The target is a transposase domain-containing protein from Coprobacillaceae, possibly just one domain of it: MFSNSINGAKASGAAYSIIESAKINGLKPYEYIEYILTRMTGNKLTADLLEKIMPWSEELPKNLYKNKKA

The starting binder was a nanobody of 125 residues: QVQLVESGGGSVQAGGSLRLSCVASGDTSIILQMGWFRQAPGKEREGVAALYTFVGITYYADSVKGRFTVSLDNAKNTVYLQMNSLKPEDTALYYCAAGLLFSRNLLSPRSYDYWGQGTQVTVSA

Co-folded model of the target and the binder:
């Protein structure tokens, strides 16, 4: 079972995978999910936007990190 | 656990088309990305095409861009690879792969956790 969008729908198994990806990258998982959903709301999701919201993106707000990261 | 089964391989003359299918079963709700890879005799396994399962964004190797299309059918838990304008250098064993985490390079084999057994594609001149 695959999801084509997380906009407006209850997250399926993709949320689990996104949470795990955030943890591996030192992010607060639920704050990260809220951030990417906010960035995707009302905007067309493009490859450029997706790159900027990835867990390793240097464009992520610093408050998303569990530990201070420069 | 996730199981992946490829089908649709075969022999075709150059310029022809084939459509590969990969059916996912098991705990498919946790799959975040799917990819197609290929390995020719004596060469490294290389990424061909990939997508994230939750959005319609796709990625392609330069060597197949414009000729191959990856797509997803949620109702059938199936990812497809439509291969057009096939060339002899496309001859390889093609693998379907599934990954559970965001990855920096969807065309890297290291980004994937589950693999199918492969389906042979042979393109004759």
């Amino acid at each position: 079972m695959f999801s084509n969008s997380i906009n407006g729908a209850k997250a399926s198994g993709a949320a689990y995978s996104i949470i795990e990806s955030a943890k591996i990258n030192g992010l607060k998982p639920y704050e990260y999910i809220e951030y990417i959903l906010t960035r995707m709301t009302g905007n067309k999701l493009t490859a450029d936007l997706l790159e900027k919201i990835m867990p390793w993106s240097e464009e992520l707000p610093k408050n998303l990190y569990k530990n201070k990261k420069a | 656990q996730v199981q992946l089964v490829e089908s649709g391989g075969g022999s075709v003359q150059a310029g022809g088309s084939l459509r590969l299918s990969c059916v996912a079963s098991g705990d498919t709700s946790i799959i975040l990305q799917m990819g197609w890879f290929r390995q020719a005799p004596g060469k490294e396994r290389e990424g061909v095409a990939a997508l994230y399962t939750f959005v319609g964004i796709t990625y392609y190797a330069d060597s197949v861009k414009g000729r191959f299309t990856v797509s997803l059918d949620n109702a059938k838990n199936t990812v497809y690879l439509q291969m057009n304008s096939l060339k002899p250098e496309d001859t390889a064993l093609y693998y379907c792969a599934a990954g559970l985490l965001f990855s920096r390079n969807l065309l890297s084999p290291r980004s994937y956790d589950y693999w199918g057994q492969g389906t042979q594609v042979t393109v004759s001149a």

The site took in the target's helical stretch from A9 to I24, another helical patch around A47 and L50, and a loop carrying M54, P55 and W56. The nanobody met the first with CDR1, the second with CDR2, and reached from helix to loop with CDR3. Numbering is sequential along each chain, with no antibody scheme. Every structure and binding change I describe comes from a model's assessment of the interface, not from measurement.

When we introduced R to M at position 104, what we saw was much looser predicted binding. The arginine had rested against target W56, and the mutant could not be placed reliably. Methionine is also long and flexible, so the missing charge may have mattered.

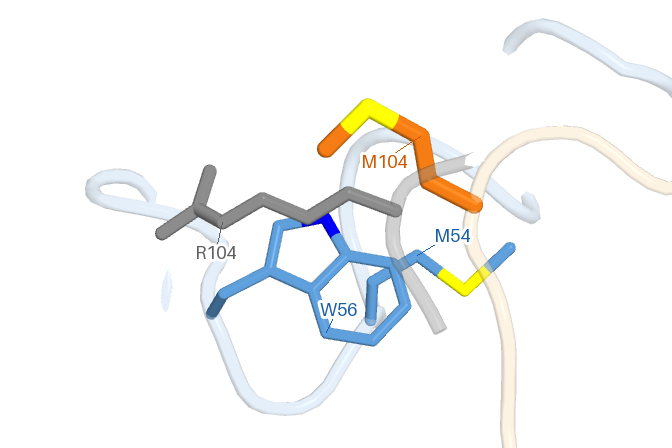
R to M at position 104 near target M54 and W56, with the old side chain gray, the new one orange and target residues blue. Only one of the repeated predictions is pictured each time, with dashes for its possible hydrogen bonds; the description keeps to bonds found in a majority of the models.

With S to D at position 29, I to T at 30, F to L at 54 and Y to F at 59, predicted affinity was maintained. Binder D29 added hydrogen bonds with target S3 and G13, T30 touched target G13, and L54 settled against target S3 and A9. Position 59 lost its faint contact with target L50, while the framework picked up target F2. These new contacts brought no net gain, and we kept the starting design.

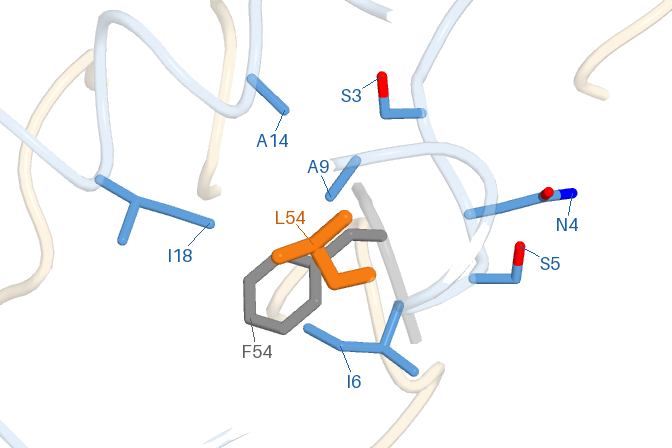
F to L at position 54, with target S3 to I6, A9, A14 and I18.

As a variant of the running best, the mutant with I to Y at position 31, G to L at 56, L to K at 101 and F to V at 102 was predicted to be a far weaker binder. No dependable complex emerged. Positions 31 and 56 had made no lasting contact, but binder L101 had lain against target E20, S21 and I24, and F102 had bridged helix and loop. Disturbing that pair is a plausible cause, though the changes cannot be separated.

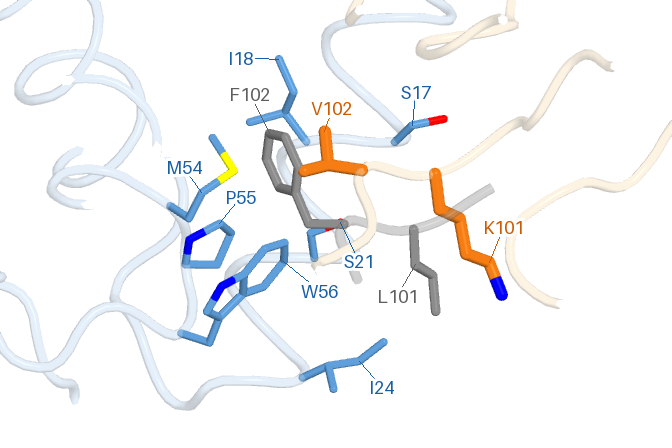
F to V at position 102 and L to K at 101, with target I18, S21, I24 and W56.

Changing S to R at position 29, T to I at 53, I to Y at 57 and L to I at 101 was predicted to leave the nanobody less able to bind. Its placement became uncertain. Binder I57 had fitted against target L45, T46, A47 and L50, where tyrosine may be too bulky, but any of the changes could have contributed.

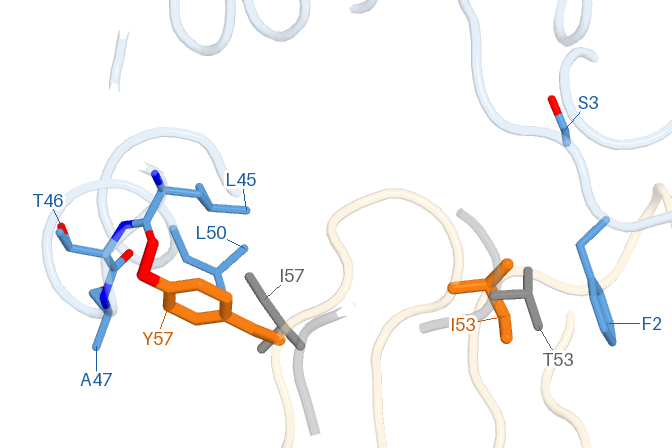
I to Y at position 57 and T to I at 53, with target F2, S3, L45 to A47 and L50.

When we introduced S to D at position 29 alone, the model showed steady binding. The aspartate touched target A9 and K10, and the backbone hydrogen bond to target A14 survived. A bond between backbones need not depend on the side chain, which may explain the tolerance. We kept serine.

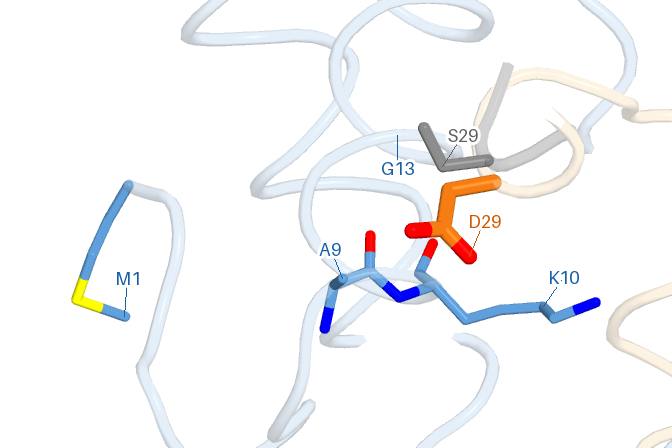
S to D at position 29, with target A9, K10 and G13.

With S to W at position 29, Y to E at 52, F to Y at 102 and S to F at 103, computed affinity decreased. The model found no convincing arrangement. Binder Y52 had covered target L50 and M54, a greasy surface ill suited to glutamate, although the added bulk elsewhere could also have hurt.

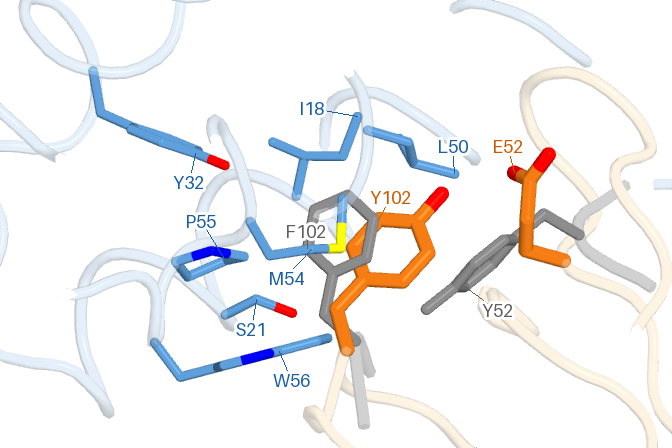
F to Y at position 102 and Y to E at 52, with target I18, L50, M54 and W56.

The mutant with F to H at position 54 was a much weaker binder than the running best, by prediction. The phenylalanine had only grazed target N4, S5 and I6, yet with histidine the docking was unresolved. Such light contacts do not explain so large a loss.

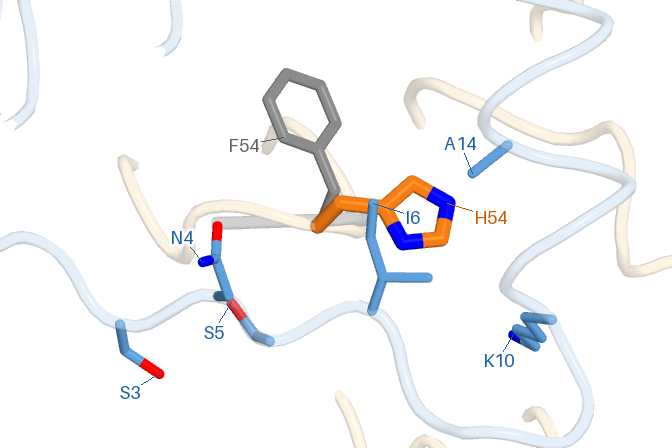
F to H at position 54, with target S3 to I6, K10 and A14.

Changing F to G at position 102 was expected to leave the nanobody far less able to bind. The ring had touched target I18, S21, M54, P55 and W56, and without it there was no trustworthy complex. Glycine removes the side chain and loosens the backbone, so this hydrophobic hollow was probably left empty.

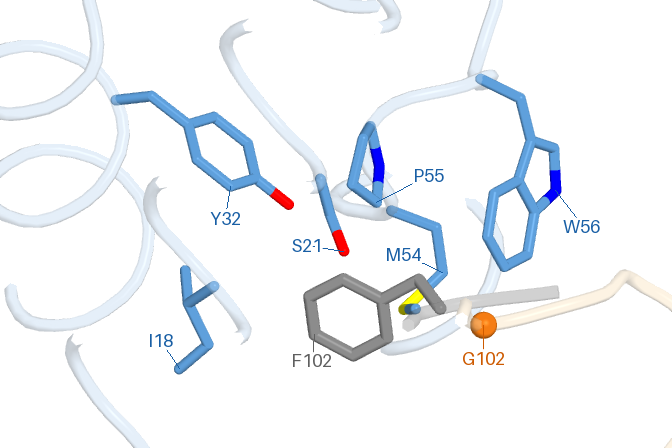
F to G at position 102, with target I18, S21 and M54 to W56.

When we introduced I to D at position 31, we saw looser predicted binding. The isoleucine had no persistent partner on the target, so lost contacts cannot explain why the mutant failed to settle. Perhaps it helped shape CDR1.

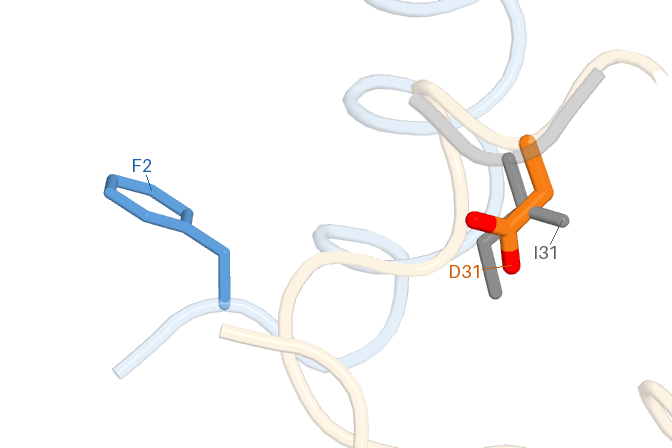
I to D at position 31, with target F2.

With T to M at position 28, modelled affinity decreased. This residue also lacked a stable contact, and the mutant's position was unclear, so the interface offered no explanation. The starting design remained the running best.

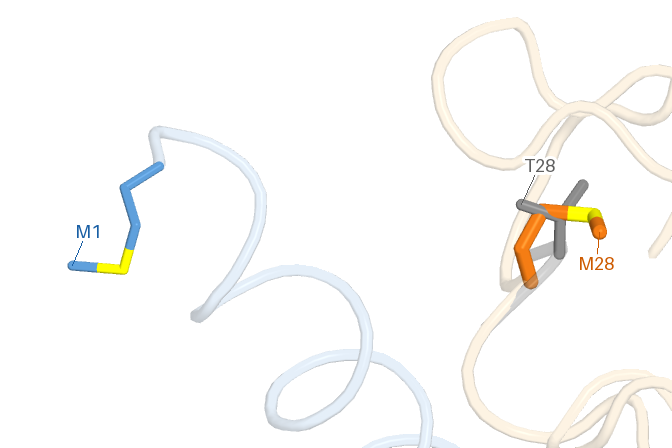
T to M at position 28, with target M1.

As a variant of the running best, L to W at position 100 was predicted to be a stronger binder. Leucine had contributed a backbone hydrogen bond to target S17. Tryptophan kept it and spread across target Y16, S17 and E20, while binder N77 gained a hydrogen bond to target K10. The broad ring probably covered helix surface that leucine could not. This became the running best.

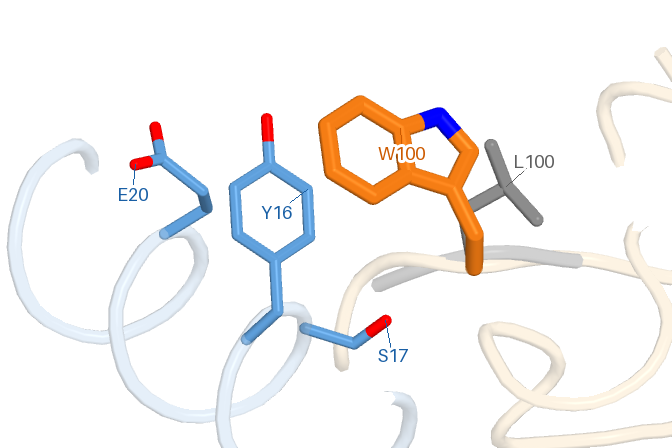
L to W at position 100, with target Y16, S17 and E20.

Changing F to L at position 102 was predicted to leave that design better able to bind. Leucine retained the backbone hydrogen bond to target S21 and the contacts with target S21, M54, P55 and W56. It gave up target I18, and the bond from binder N77 disappeared. The hollow may accommodate a compact hydrophobic group more comfortably than a rigid ring. We carried this change forward too.

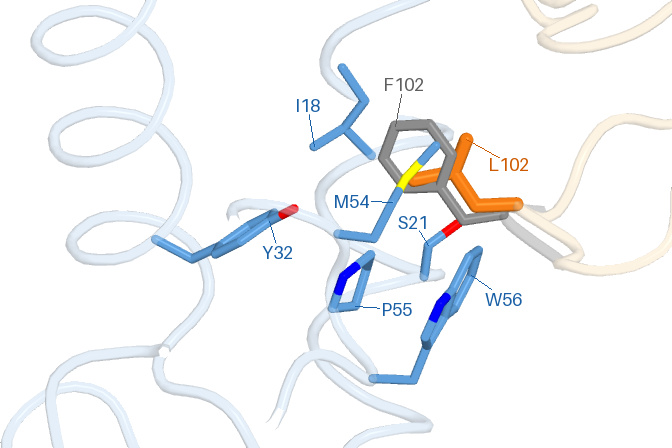
F to L at position 102, with target I18, S21 and M54 to W56.

When we introduced L to I at position 32, L to T at 101, S to V at 103 and R to W at 104, predicted binding was much looser. No credible binding mode remained. Binder L32 had nestled against target A14, S17 and I18, L101 against target E20 and I24, and R104 against target W56. With all these disturbed together, no single change can be blamed.

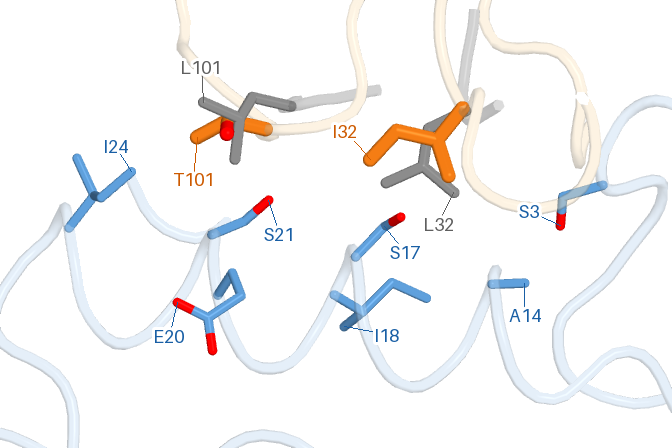
L to I at position 32 and L to T at 101, with target A14, S17, I18, E20 and I24.

With F to L at position 54, I to L at 57, S to T at 103 and R to K at 104, computed affinity increased. Position 54, which by then lay against target L50, shifted to brush target A14 and I18. Binder L57 kept target A47 and L50 but released L45 and T46. Binder T103 still skimmed target W56, and K104 leaned on it as arginine had. Elsewhere, binder Y52 traded target L50 for W56, V55 left target L45, and L102 left target M54. These conservative changes may have reseated the loops, though none can be credited alone. All four entered the running best.

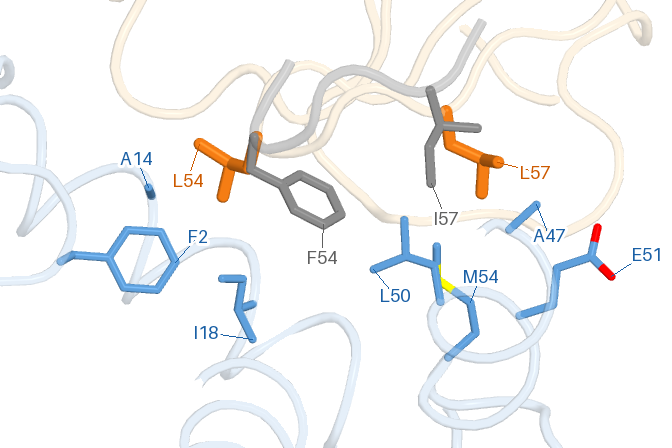
I to L at position 57 and F to L at 54, with target A14, I18, A47 and L50.

Against this running best, L to F at position 102 gave a far weaker predicted binder. The ring reached target I18 and M54 again, and binder Y52 regained target L50. The contacts alone therefore do not explain the loss, but leucine had now outperformed phenylalanine in two backgrounds, suggesting that fit mattered more than reach.

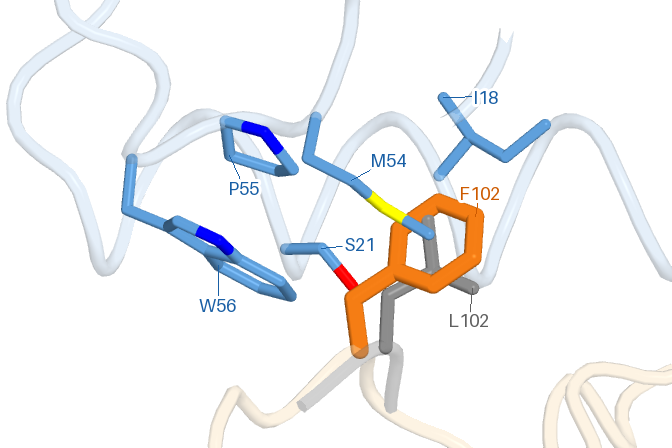
L to F at position 102, with target I18, S21 and M54 to W56.

Changing K to D at position 104 was expected to leave the nanobody less able to bind. Aspartate still touched target W56, while binder L32 lost target A14. Lysine and arginine can lay both a long chain and a positive charge against an aromatic ring. Methionine offers only the chain and aspartate neither, which could account for both losses.

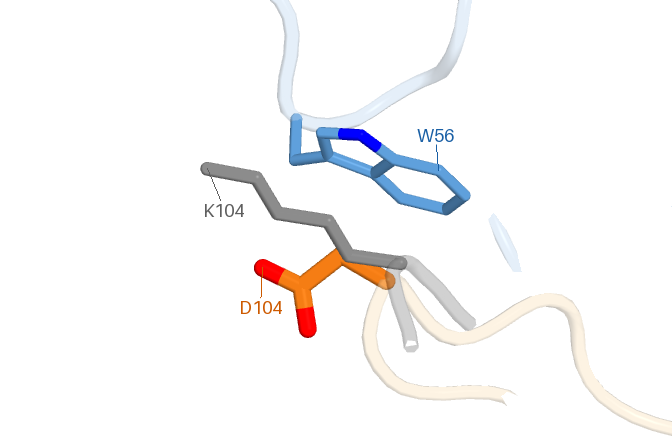
K to D at position 104, with target W56.

When we introduced W to L at position 100, the model showed much looser binding. Leucine made only glancing contact with target S17, losing the backbone hydrogen bond and the coverage of target Y16 and E20. That supported the idea that this surface needs a broad side chain.

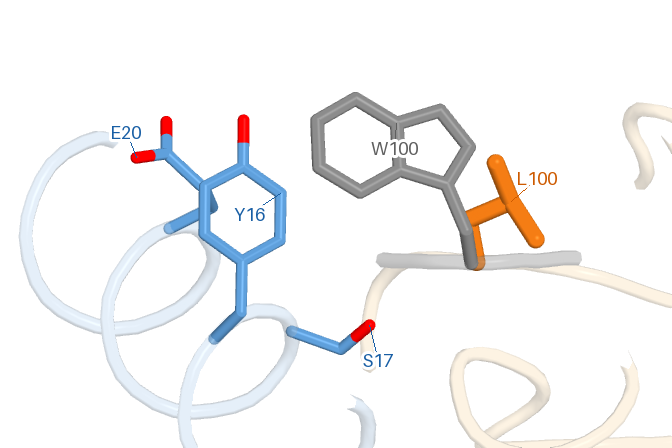
W to L at position 100, with target Y16, S17 and E20.

With L to W at position 57, L to F at 101, L to E at 102 and K to R at 104, predicted affinity decreased sharply. The mutant had no well-defined placement. Glutamate would put a charge into the hollow by target P55 and W56, and the larger rings might crowd target L50 and I24, but these effects were not isolated.

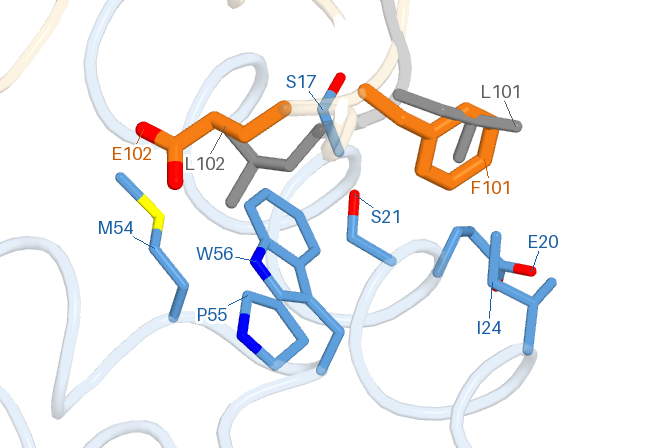
L to E at position 102 and L to F at 101, laid onto the earlier design's pose, with target S21, I24, P55 and W56.

The mutant with I to L at position 30, L to M at 54, L to F at 101 and L to F at 102 was predicted to be a far weaker binder than the running best. The complex was again unresolved. Binder I30 had touched target G13 and bonded through its backbone to target S17. Phenylalanine at 102 had already been costly alone, so this tells us little about the other changes.

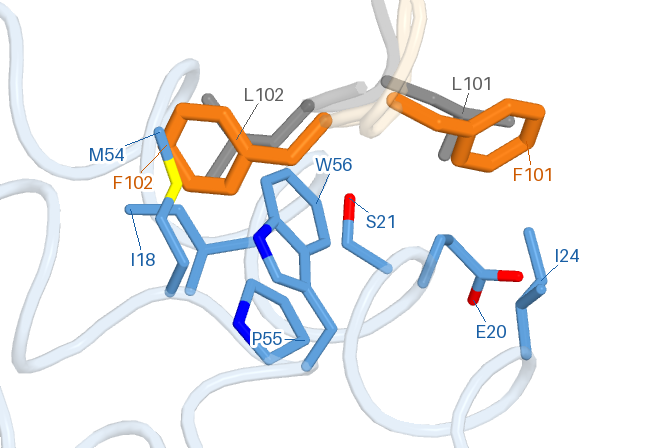
L to F at positions 102 and 101, with target I18, E20, S21, I24 and M54 to W56.

The best design overall carried L54, L57, W100, L102, T103 and K104. It was predicted to bind far better than the start, with moderate confidence in its interface, and its sequence was: QVQLVESGGGSVQAGGSLRLSCVASGDTSIILQMGWFRQAPGKEREGVAALYTLVGLTYYADSVKGRFTVSLDNAKNTVYLQMNSLKPEDTALYYCAAGWLLTKNLLSPRSYDYWGQGTQVTVSA

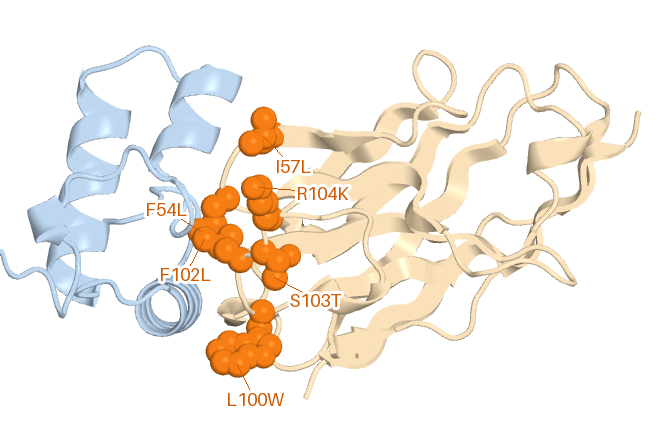
The final complex, with the target pale blue, the binder pale orange and the changed side chains as orange spheres.

So what does this target want? The predictions favor a CDR3 with a broad aromatic at 100 over target Y16, S17 and E20, a leucine at 102 between target S21, P55 and W56, and a long, positive side chain at 104 against target W56. Binder L101 covered target E20, S21 and I24, though it was never changed alone. Backbone hydrogen bonds from binder positions 29, 30, 100 and 102 held the helix at target A14, S17 and S21. Around them, binder L32 met the same helix, while Y52, V55 and L57 gave hydrophobic cover to the target surface from A47 to W56.

The predictions argue against leucine at 100, glycine or phenylalanine at 102, and methionine or aspartate at 104. They also disfavor histidine at 54, aspartate at 31 and methionine at 28, where the original residues had little or no contact with the target. Extra contacts alone were no guarantee of tighter predicted binding.